An antibody Fv against a PhoU domain protein, one change at a time

Our target is a PhoU domain-containing protein from Nitrososphaerota, and its sequence is: MAHVAKPLDNTLEAFQNIEDAISDIRSQKNVMTNPAMISDYDKILAYLEKASDDLINAIVIFRRHEGSL

Our binder is an antibody Fv, and it starts with these heavy and light chains: VH: QVQLQESGPGLVKPSETLSLTCAVSGYSISSGYLWGWIRQPPGKGLEWIGSIYKSGRTSYNPSLKSRVTISVDTSKNQFSLKLSSVTAADTAVYYCAGDNELRLNFDNWGQGTLVTVSS VL: QSVLTQPPSVSAAPGQKVTISCSGSSSNIGDYYVSWYQQLPGTAPKRLIYDDSYRPSGIPDRFSGSKSGTSATLGITGLQTGDEADYYCGTYQPGSGFVFGGGTKLEIK

Co-folded model of the target and the binder:
């Protein structure tokens, strides 16, 4: 088994967990009426979306080594 | 086996909204990572329109961003494209596609559907 | 014009070998994996190569991909008449998202 197989799987899982959180937050925001809460949720989404993008970049790097033993 | 099928009107009037749906079968849309729309004007090359993550967040081609909305409906196992304010330049074959391993490429494609913008 | 430059056409006889180039920049091909797509006449594109050089299951080993610096190459050996198609490279381009090359028409004489 390649050294990167387990860390890659964990990083893919982290990506999926962040995407699930983004989905939940977007759903809650869609029914909000309080402008201050909507603004805070927008800030939270911005941070989570950046983290998701950073995880994608890490996953791309892991995949370069996917076939190594 | 994963299959993608585009559906929607083949003829759209200028200034109206082009609306397409991609039905995914043989695979849960939430098991994929990224779902995209690509178009090809007759006799021309491929142009990426945008993609949607399973979370509902989107990434759009900057040249189209102001007119594009991509959405996903996991309960129907579908994702959709809306392109507003169309002109003759938007006449193309429209493909849906998936990135099911998060490799930033498209491992599965629909058959394509021609949309003509004409008055 | 496309950010990724491909020759408009290439041609070869059956049984021969051909290469199709895809020229980009350090910010796209240099930093990101390249994928290749085959589009047979009247059909949807199909992925031939991913991650610069890997073949999906079911793609014959006569299709190969490589990358050097800011240029990627699709190689096809043992050419068959059924290989007559348009071929596109694709990769990520910061600021633009996913981008395709302009396409190369392969003609089997």
């Amino acid at each position: 088994m390649a050294h990167v197989a387990k860390p890659l799987d964990n990083t893919l899982e982290a990506f999926q967990n962040i995407e699930d959180a983004i989905s939940d937050i977007r759903s809650q925001k869609n029914v909000m009426t309080n402008p201050a809460m909507i603004s805070d949720y927008d800030k939270i989404l911005a941070y989570l979306e950046k983290a998701s993008d950073d995880l994608i970049n890490a996953i791309v790097i892991f995949r370069r080594h996917e076939g190594s033993l | 086996q994963v299959q993608l099928q585009e559906s929607g009107p083949g003829l759209v009037k200028p200034s109206e909204t082009l609306s397409l749906t991609c039905a995914v079968s043989g695979y849960s849309i939430s098991s994929g990572y990224l779902w995209g729309w690509i178009r090809q004007p007759p006799g021309k090359g491929l142009e990426w329109i945008g993609s949607i993550y399973k979370s509902g967040r989107t990434s759009y081609n900057p040249s189209l961003k102001s007119r594009v909305t991509i959405s996903v409906d996991t309960s129907k196992n579908q994702f959709s494209l809306k392109l507003s304010s169309v002109t003759a330049a938007d006449t193309a074959v429209y493909y849906c596609a998936g990135d099911n391993e998060l490799r930033l490429n498209f491992d599965n494609w629909g058959q394509g559907t021609l949309v003509t913008v004409s008055s | 014009q496309s950010v990724l430059t491909q020759p408009p056409s290439v041609s070869a006889a059956p049984g021969q070998k051909v290469t199709i180039s895809c020229s980009g920049s350090s910010s796209n091909i240099g930093d990101y994996y390249v994928s290749w797509y085959q589009q047979l006449p009247g059909t949807a594109p199909k992925r031939l190569i991913y991650d610069d050089s890997y073949r999906p299951s079911g793609i014959p080993d006569r299709f190969s991909g490589s990358k050097s610096g800011t240029s990627a190459t699709l190689g096809i050996t043992g050419l068959q008449t059924g290989d007559e198609a348009d071929y596109y490279c694709g990769t990520y381009q910061p600021g633009s998202g996913f981008v395709f090359g302009g396409g190369t028409k392969l003609e089997i004489k």

Residues are numbered straight along each chain, not by an antibody scheme. The site is a helical surface on the target. Leu12, Phe15, Ile22, Ile56, Ile59 and Val60 make it greasy in places. Glu19, Asp20, Glu49, Asp53 and Glu66 bring negative charge, while Arg26, Arg63 and Arg64 bring positive charge. Gln16, Ser23, Ser52 and Asn57 add polar groups, and Gly67 sits near the end of the chain.

Every structure and every outcome you hear about here is computed, not measured at the bench. Whether any of these antibodies really binds is unknown. Each candidate is compared with the best design so far, which I call the incumbent. At the outset the incumbent is the starting antibody, and the model has no pose for it that we can trust.

The first candidate changes heavy arginine 57 to tyrosine, in the second heavy-chain loop, CDR-H2. With no reliable starting pose, we cannot say what Arg57 touches. The change is computed to be unfavorable, so the incumbent stays. The new pose is no more trustworthy, so the contacts don't explain the result. What we can say is that the change removes a positive charge, and the site holds several acids.

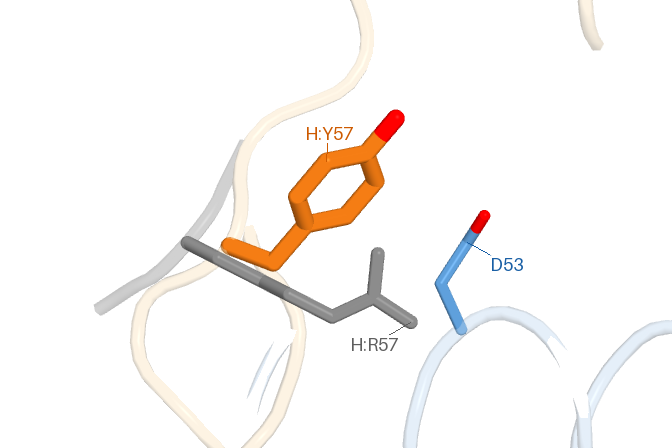
Heavy arginine 57 to tyrosine near target Asp53, with the old side chain in gray, the new one in orange and the target in blue; the old binder is laid onto the new pose. Dashes in these pictures mark polar contacts in a single prediction; a bond that most other predictions lack is treated as absent in the text.

Next, also in CDR-H2, heavy tyrosine 53 goes to phenylalanine. This takes away one hydroxyl and keeps the ring. Again, the old residue's contacts are unknown. Predicted affinity increases, and this candidate becomes the incumbent. Now there is a pose to read: heavy Phe53 lies against the target's Phe15, Glu19 and Ile56. A likely reason is that a plain aromatic ring suits the greasy part of that patch better than one carrying a polar group.

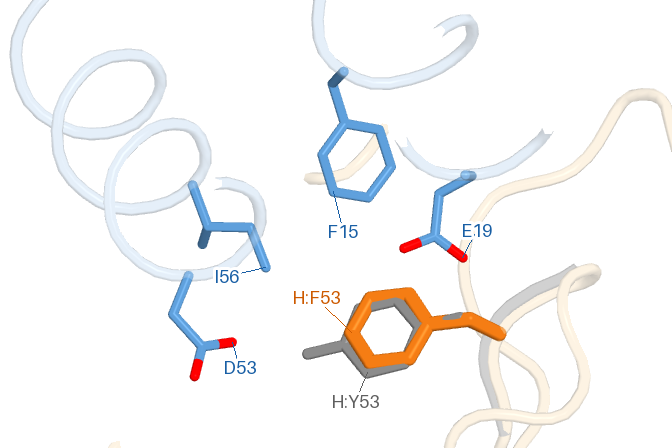
Heavy tyrosine 53 to phenylalanine, drawn with target residues Phe15, Glu19, Asp53 and Ile56.

We move to CDR-H1, where heavy tyrosine 33 changes to leucine. In the incumbent, Tyr33 rests against the target's Leu12, Phe15 and Gln16. The change is predicted to be harmful, and the incumbent holds. No dependable pose comes with it, so we can't see which contacts are lost. Perhaps leucine, greasy but without a ring, covers this mixed patch less well.

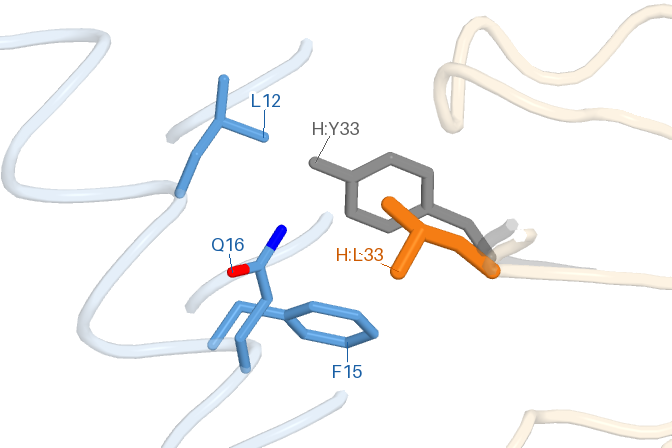
Heavy tyrosine 33 to leucine, beside target residues Leu12, Phe15 and Gln16.

In CDR-H3, the third heavy-chain loop, heavy arginine 103 changes to tyrosine. Arg103 forms a salt bridge with the target's Glu66 and lies along the target's Arg63, a neighbor of like charge. Computed as unfavorable, the change is not carried forward. The model offers no trustworthy new pose. Tyrosine has no positive charge to pair with Glu66, which is probably part of the cost.

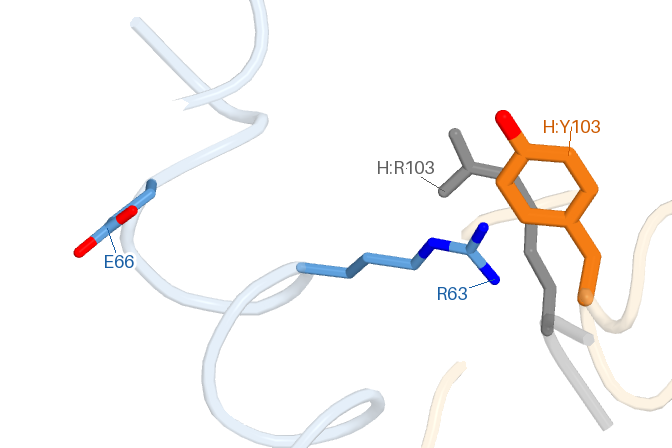
Heavy arginine 103 to tyrosine, with target residues Arg63 and Glu66.

Back in CDR-H2, heavy serine 55 changes to isoleucine. This small residue hydrogen-bonds to the target's Glu19 and touches Glu19, Ile22 and Ser23. Here predicted affinity decreases by a wide margin, and the incumbent stays. The pose is lost to us as well. Isoleucine is bulkier and cannot hydrogen-bond through its side chain, so either its size or its greasiness may be at fault.

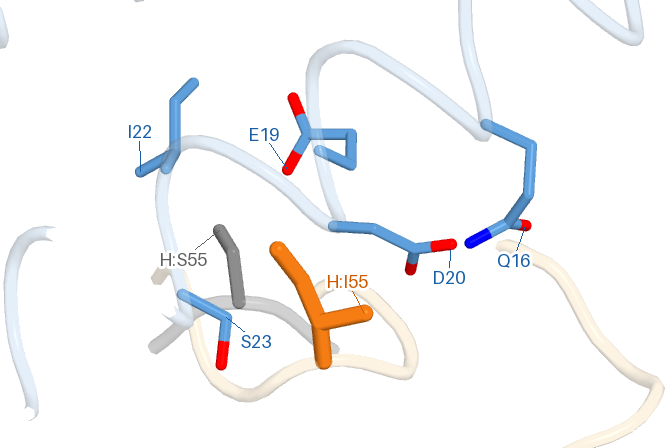
Heavy serine 55 to isoleucine, among target residues Gln16, Glu19, Asp20, Ile22 and Ser23.

The next candidate changes heavy leucine 102 to isoleucine, in CDR-H3. Leu102 sits against the target's Leu12 and Phe15. It looks like a mild swap: same atoms, same greasiness, different branching. Even so, it is predicted to be harmful, and we keep the incumbent. Without a confident new pose, shape is the only plain suspect, since polarity and charge don't change.

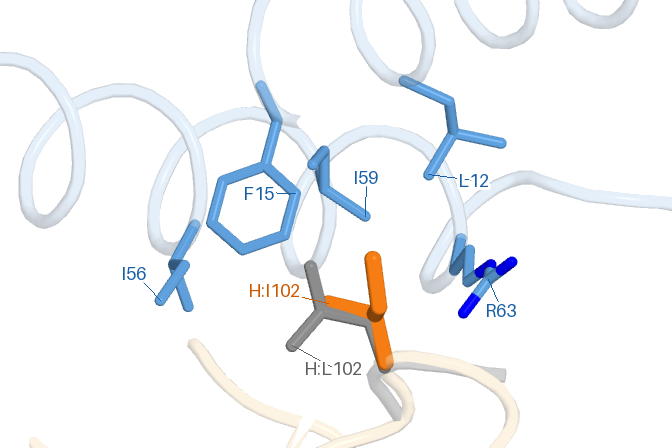
Heavy leucine 102 to isoleucine, near target residues Leu12, Phe15, Ile56, Ile59 and Arg63.

Now the light chain, in CDR-L1, where light tyrosine 33 changes to glutamate. The tyrosine side chain hydrogen-bonds to the backbone of the target's Arg63 and Arg64, and it also packs against both. The change is predicted to be harmless: the two designs come out about level, and the incumbent stays. In the new pose, light Glu33 touches only Arg64, but it forms a salt bridge there. The new charge pairing may roughly pay for the contacts given up.

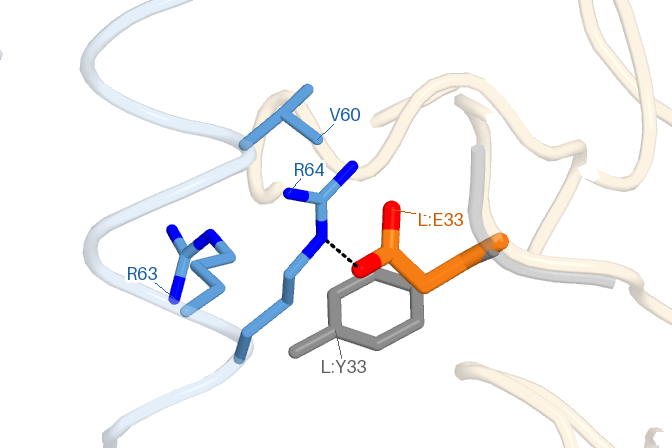
Light tyrosine 33 to glutamate, facing target residues Val60, Arg63 and Arg64.

In CDR-H3 again, heavy leucine 104 changes to threonine. The leucine packs against the target's Ile56. This is computed to be strongly unfavorable, and the incumbent is unchanged. There is no new pose worth reading. Threonine is smaller and more polar, a likely poor match for a greasy neighbor like Ile56.

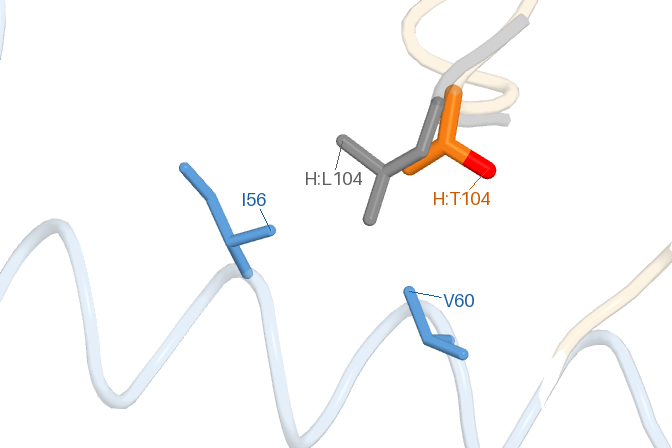
Heavy leucine 104 to threonine, with target residues Ile56 and Val60.

Then light tyrosine 54, in CDR-L2, changes to serine. In the incumbent, Tyr54 has no lasting contact with the target. The change makes almost no difference to predicted affinity, and the incumbent stays. Light Ser54 has no lasting contact either. A side chain that isn't engaged can plausibly be trimmed at little cost.

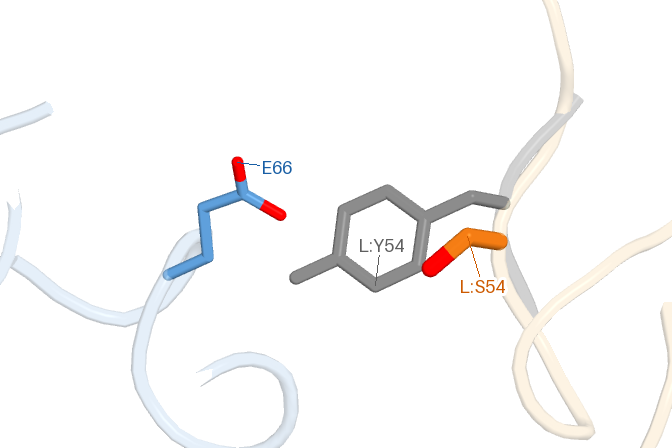
Light tyrosine 54 to serine, with target residue Glu66 nearby.

Light aspartate 31, in CDR-L1, changes to glycine. Here it is the backbone of Asp31, not its side chain, that hydrogen-bonds to the target's Arg64. The change is computed to be unfavorable, so it is dropped. The model gives no firm pose to compare. Glycine still has a backbone, but it is more flexible and carries no negative charge near Arg64; either difference could matter.

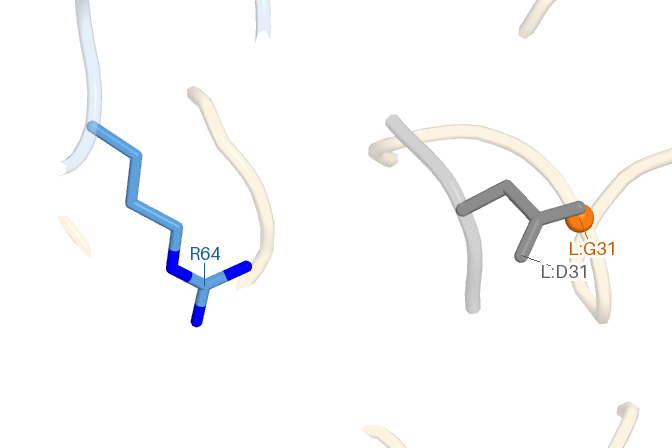
Light aspartate 31 to glycine, next to target residue Arg64.

Heavy lysine 54, in CDR-H2, changes to asparagine. Lys54 hydrogen-bonds to the target's Gln16 and forms a salt bridge with the target's Asp20. With asparagine, predicted affinity decreases, and the incumbent remains. We get no reliable view of the new contacts. Asparagine is shorter and neutral, so it cannot replace that salt bridge.

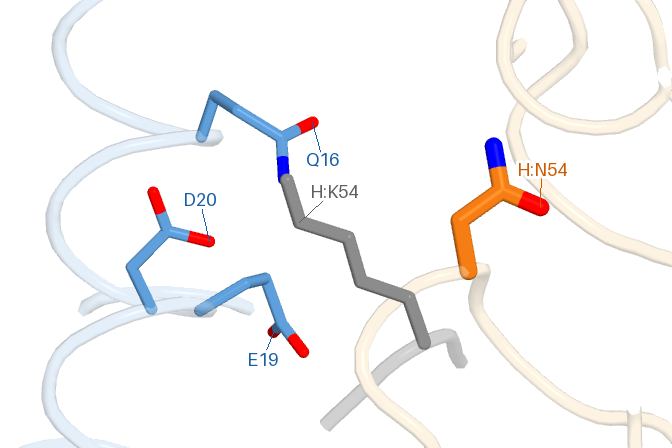
Heavy lysine 54 to asparagine, near target residues Gln16, Glu19 and Asp20.

At the same position, heavy lysine 54 changes to arginine. The old contacts are the same: a hydrogen bond to the target's Gln16 and a salt bridge with Asp20. This time the positive charge is kept. The change is still predicted to be harmful, and the incumbent holds its place. No pose emerges to explain it. Charge alone doesn't seem to be enough here; arginine's bulkier head group may fit less well.

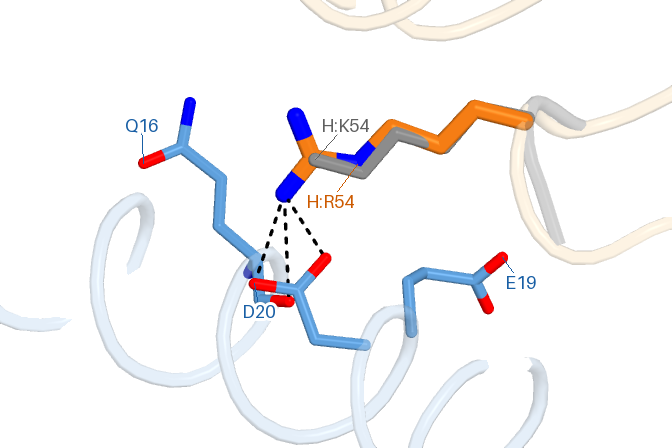
Heavy lysine 54 to arginine, near target residues Gln16, Glu19 and Asp20.

We return to CDR-H3 as heavy arginine 103 changes to lysine. Remember that Arg103 pairs with the target's Glu66 and lies against Arg63 despite the like charge. The lysine is computed to be unfavorable and goes no further. Once more, the pose is too uncertain to read. The charge survives this change, so the loss may come from the size or shape of the head group.

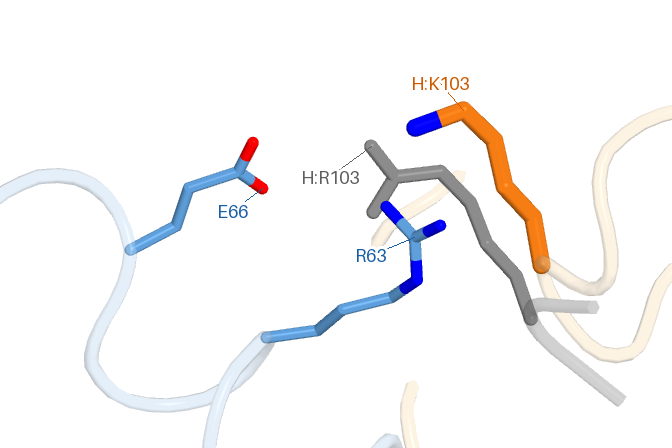
Heavy arginine 103 to lysine, with target residues Arg63 and Glu66.

The same heavy arginine 103 now changes to tryptophan. The contacts at stake are again the salt bridge with the target's Glu66 and the packing on Arg63. The outcome is a large drop in predicted affinity, and the incumbent stays. No credible pose accompanies it. Tryptophan is big and uncharged, so whatever surface it offers, it can't form the salt bridge.

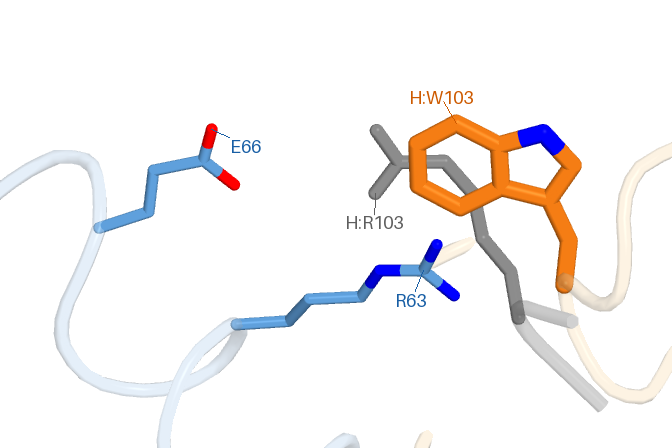
Heavy arginine 103 to tryptophan, with target residues Arg63 and Glu66.

Two positions along in CDR-H3, heavy asparagine 105 changes to aspartate. Asn105 makes no lasting contact with the target. The change is predicted to be helpful, and the candidate takes over as incumbent. Yet heavy Asp105 has no lasting contact either. The contacts don't explain this gain, and we should leave it at that.

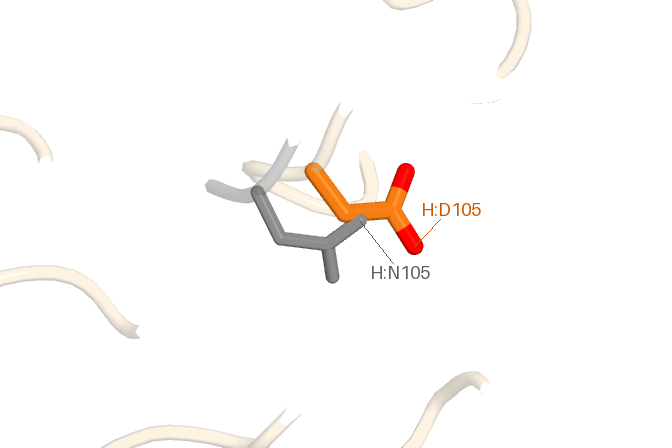
Heavy asparagine 105 to aspartate, where no target residue is close enough to be drawn.

On this new incumbent, heavy lysine 54 changes to glutamine. Lys54 still bonds to the target's Gln16 and bridges to Asp20, and it now packs on Glu19 too. The change is computed to be highly unfavorable, and the incumbent stays. This time we can see the new pose. Heavy Gln54 keeps only slight contact with Gln16 and Asp20. Elsewhere, heavy Gly32 loses its backbone hydrogen bond to Gln16, heavy Tyr33 its packing on Gln16, and heavy Leu102 its packing on Leu12. Heavy Leu104 gains contact with Val60. Losing the positive charge opposite Asp20 is a likely part of the cost.

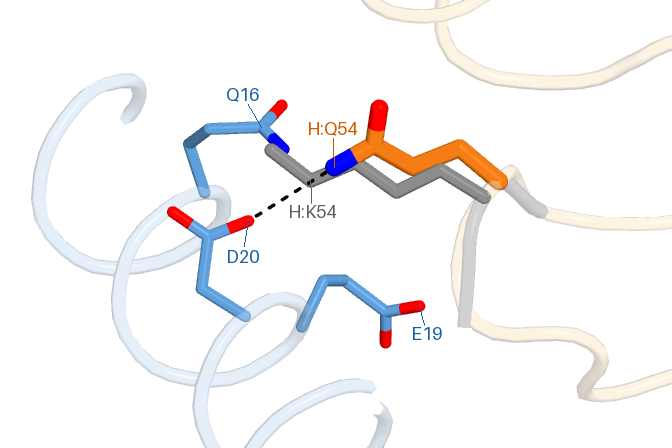
Heavy lysine 54 to glutamine, with target residues Gln16, Glu19 and Asp20.

Heavy leucine 104, in CDR-H3, changes to methionine. Leu104 packs on the target's Ile56, as before. Predicted affinity decreases greatly, and the change is set aside. The model finds no pose it can stand behind. Methionine is greasy too, so greasiness alone doesn't secure this position; its longer, more flexible chain may fit less well.

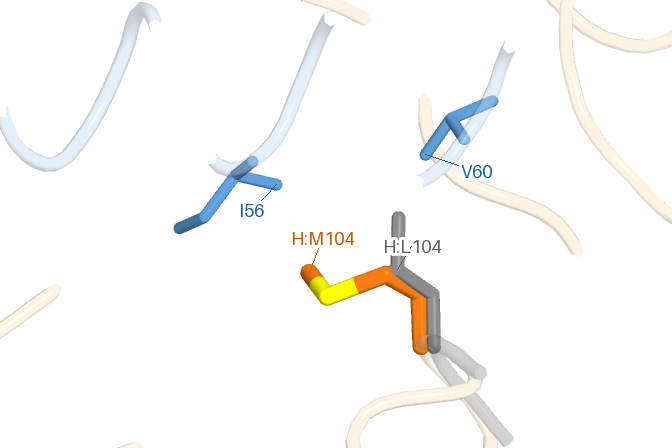
Heavy leucine 104 to methionine, with target residues Ile56 and Val60.

In CDR-L1, light tyrosine 33 changes to leucine. The tyrosine still hydrogen-bonds to the backbone of the target's Arg63 and Arg64 and packs on both. The change is computed to be favorable, and the candidate becomes the incumbent. Light Leu33 keeps the packing on Arg63 and Arg64 and adds Val60. Nearby, light Tyr32 gains a hydrogen bond to Asn57, and light Asp51 gains packing on Arg63. Contact between leucine and the greasy Val60 may outweigh the lost hydrogen bonds.

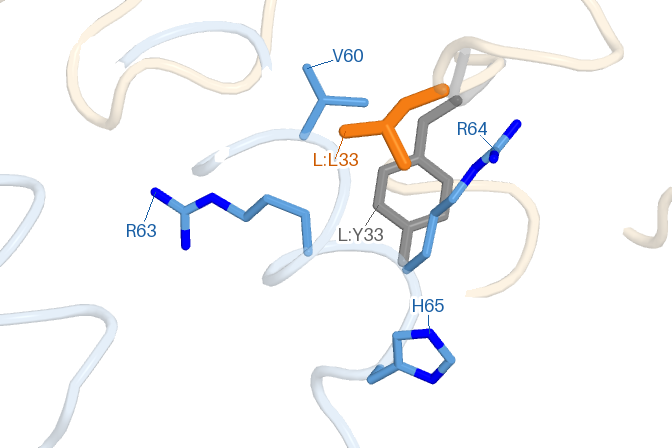
Light tyrosine 33 to leucine, with target residues Val60, Arg63, Arg64 and His65.

That incumbent is the best design overall. It carries three changes from the start: heavy Phe53, heavy Asp105 and light Leu33. Together they are computed to make it far better than the starting antibody, and its predicted interface is held with moderate confidence. Its chains are: VH: QVQLQESGPGLVKPSETLSLTCAVSGYSISSGYLWGWIRQPPGKGLEWIGSIFKSGRTSYNPSLKSRVTISVDTSKNQFSLKLSSVTAADTAVYYCAGDNELRLDFDNWGQGTLVTVSS VL: QSVLTQPPSVSAAPGQKVTISCSGSSSNIGDYLVSWYQQLPGTAPKRLIYDDSYRPSGIPDRFSGSKSGTSATLGITGLQTGDEADYYCGTYQPGSGFVFGGGTKLEIK

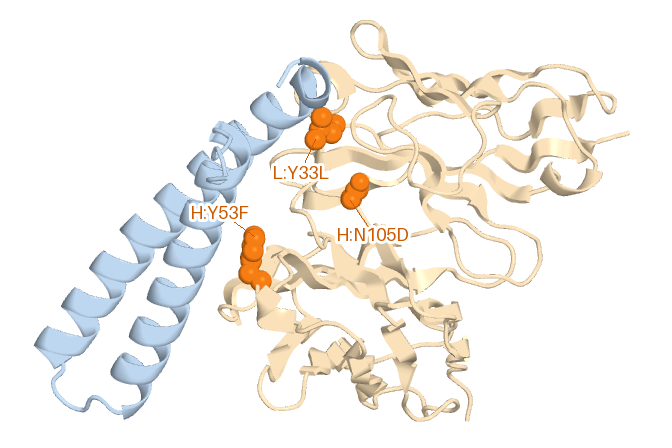
The whole final complex, with the target in pale blue, the binder in pale orange and the side chains that differ from the start shown as orange spheres.

So what does this target want from a binder, as far as the predictions go? At the greasy patch around the target's Leu12, Phe15 and Ile56, they favor an aromatic at heavy 33, phenylalanine over tyrosine at heavy 53, and leucine at heavy 102 and 104. Shape seems to count as much as greasiness there: isoleucine fails to replace Leu102, and neither threonine nor methionine replaces Leu104.

Next to that patch, heavy 54 favors lysine, which reaches Gln16, Glu19 and Asp20. Arginine, asparagine and glutamine all come out worse, so a positive charge helps only in the right side chain. Heavy 55 favors a small, polar serine, and bulky isoleucine is one to avoid. Heavy 57 favors arginine over tyrosine. In the final pose it bridges to Asp53 and hydrogen-bonds to Ser52 and the backbone of Glu49, though the comparison itself was made without a reliable pose.

Toward the target's Arg63 and Glu66, heavy 103 favors arginine. Lysine, tyrosine and tryptophan all do worse, tryptophan by the most. On the light chain, aspartate is favored over glycine at 31, and leucine over tyrosine at 33, where glutamate had merely matched the tyrosine. Light 54 looks forgiving: serine made little difference when tried, although Tyr54 does touch Glu66 and Gly67 in the final pose. The aspartate at heavy 105 is favored for reasons the contacts don't show.

In short, the predictions favor well-shaped greasy side chains over the greasy patch, a lysine and two arginines facing the acids, and a small polar residue beside Glu19. They warn against swaps that keep the charge or the greasiness but change the shape.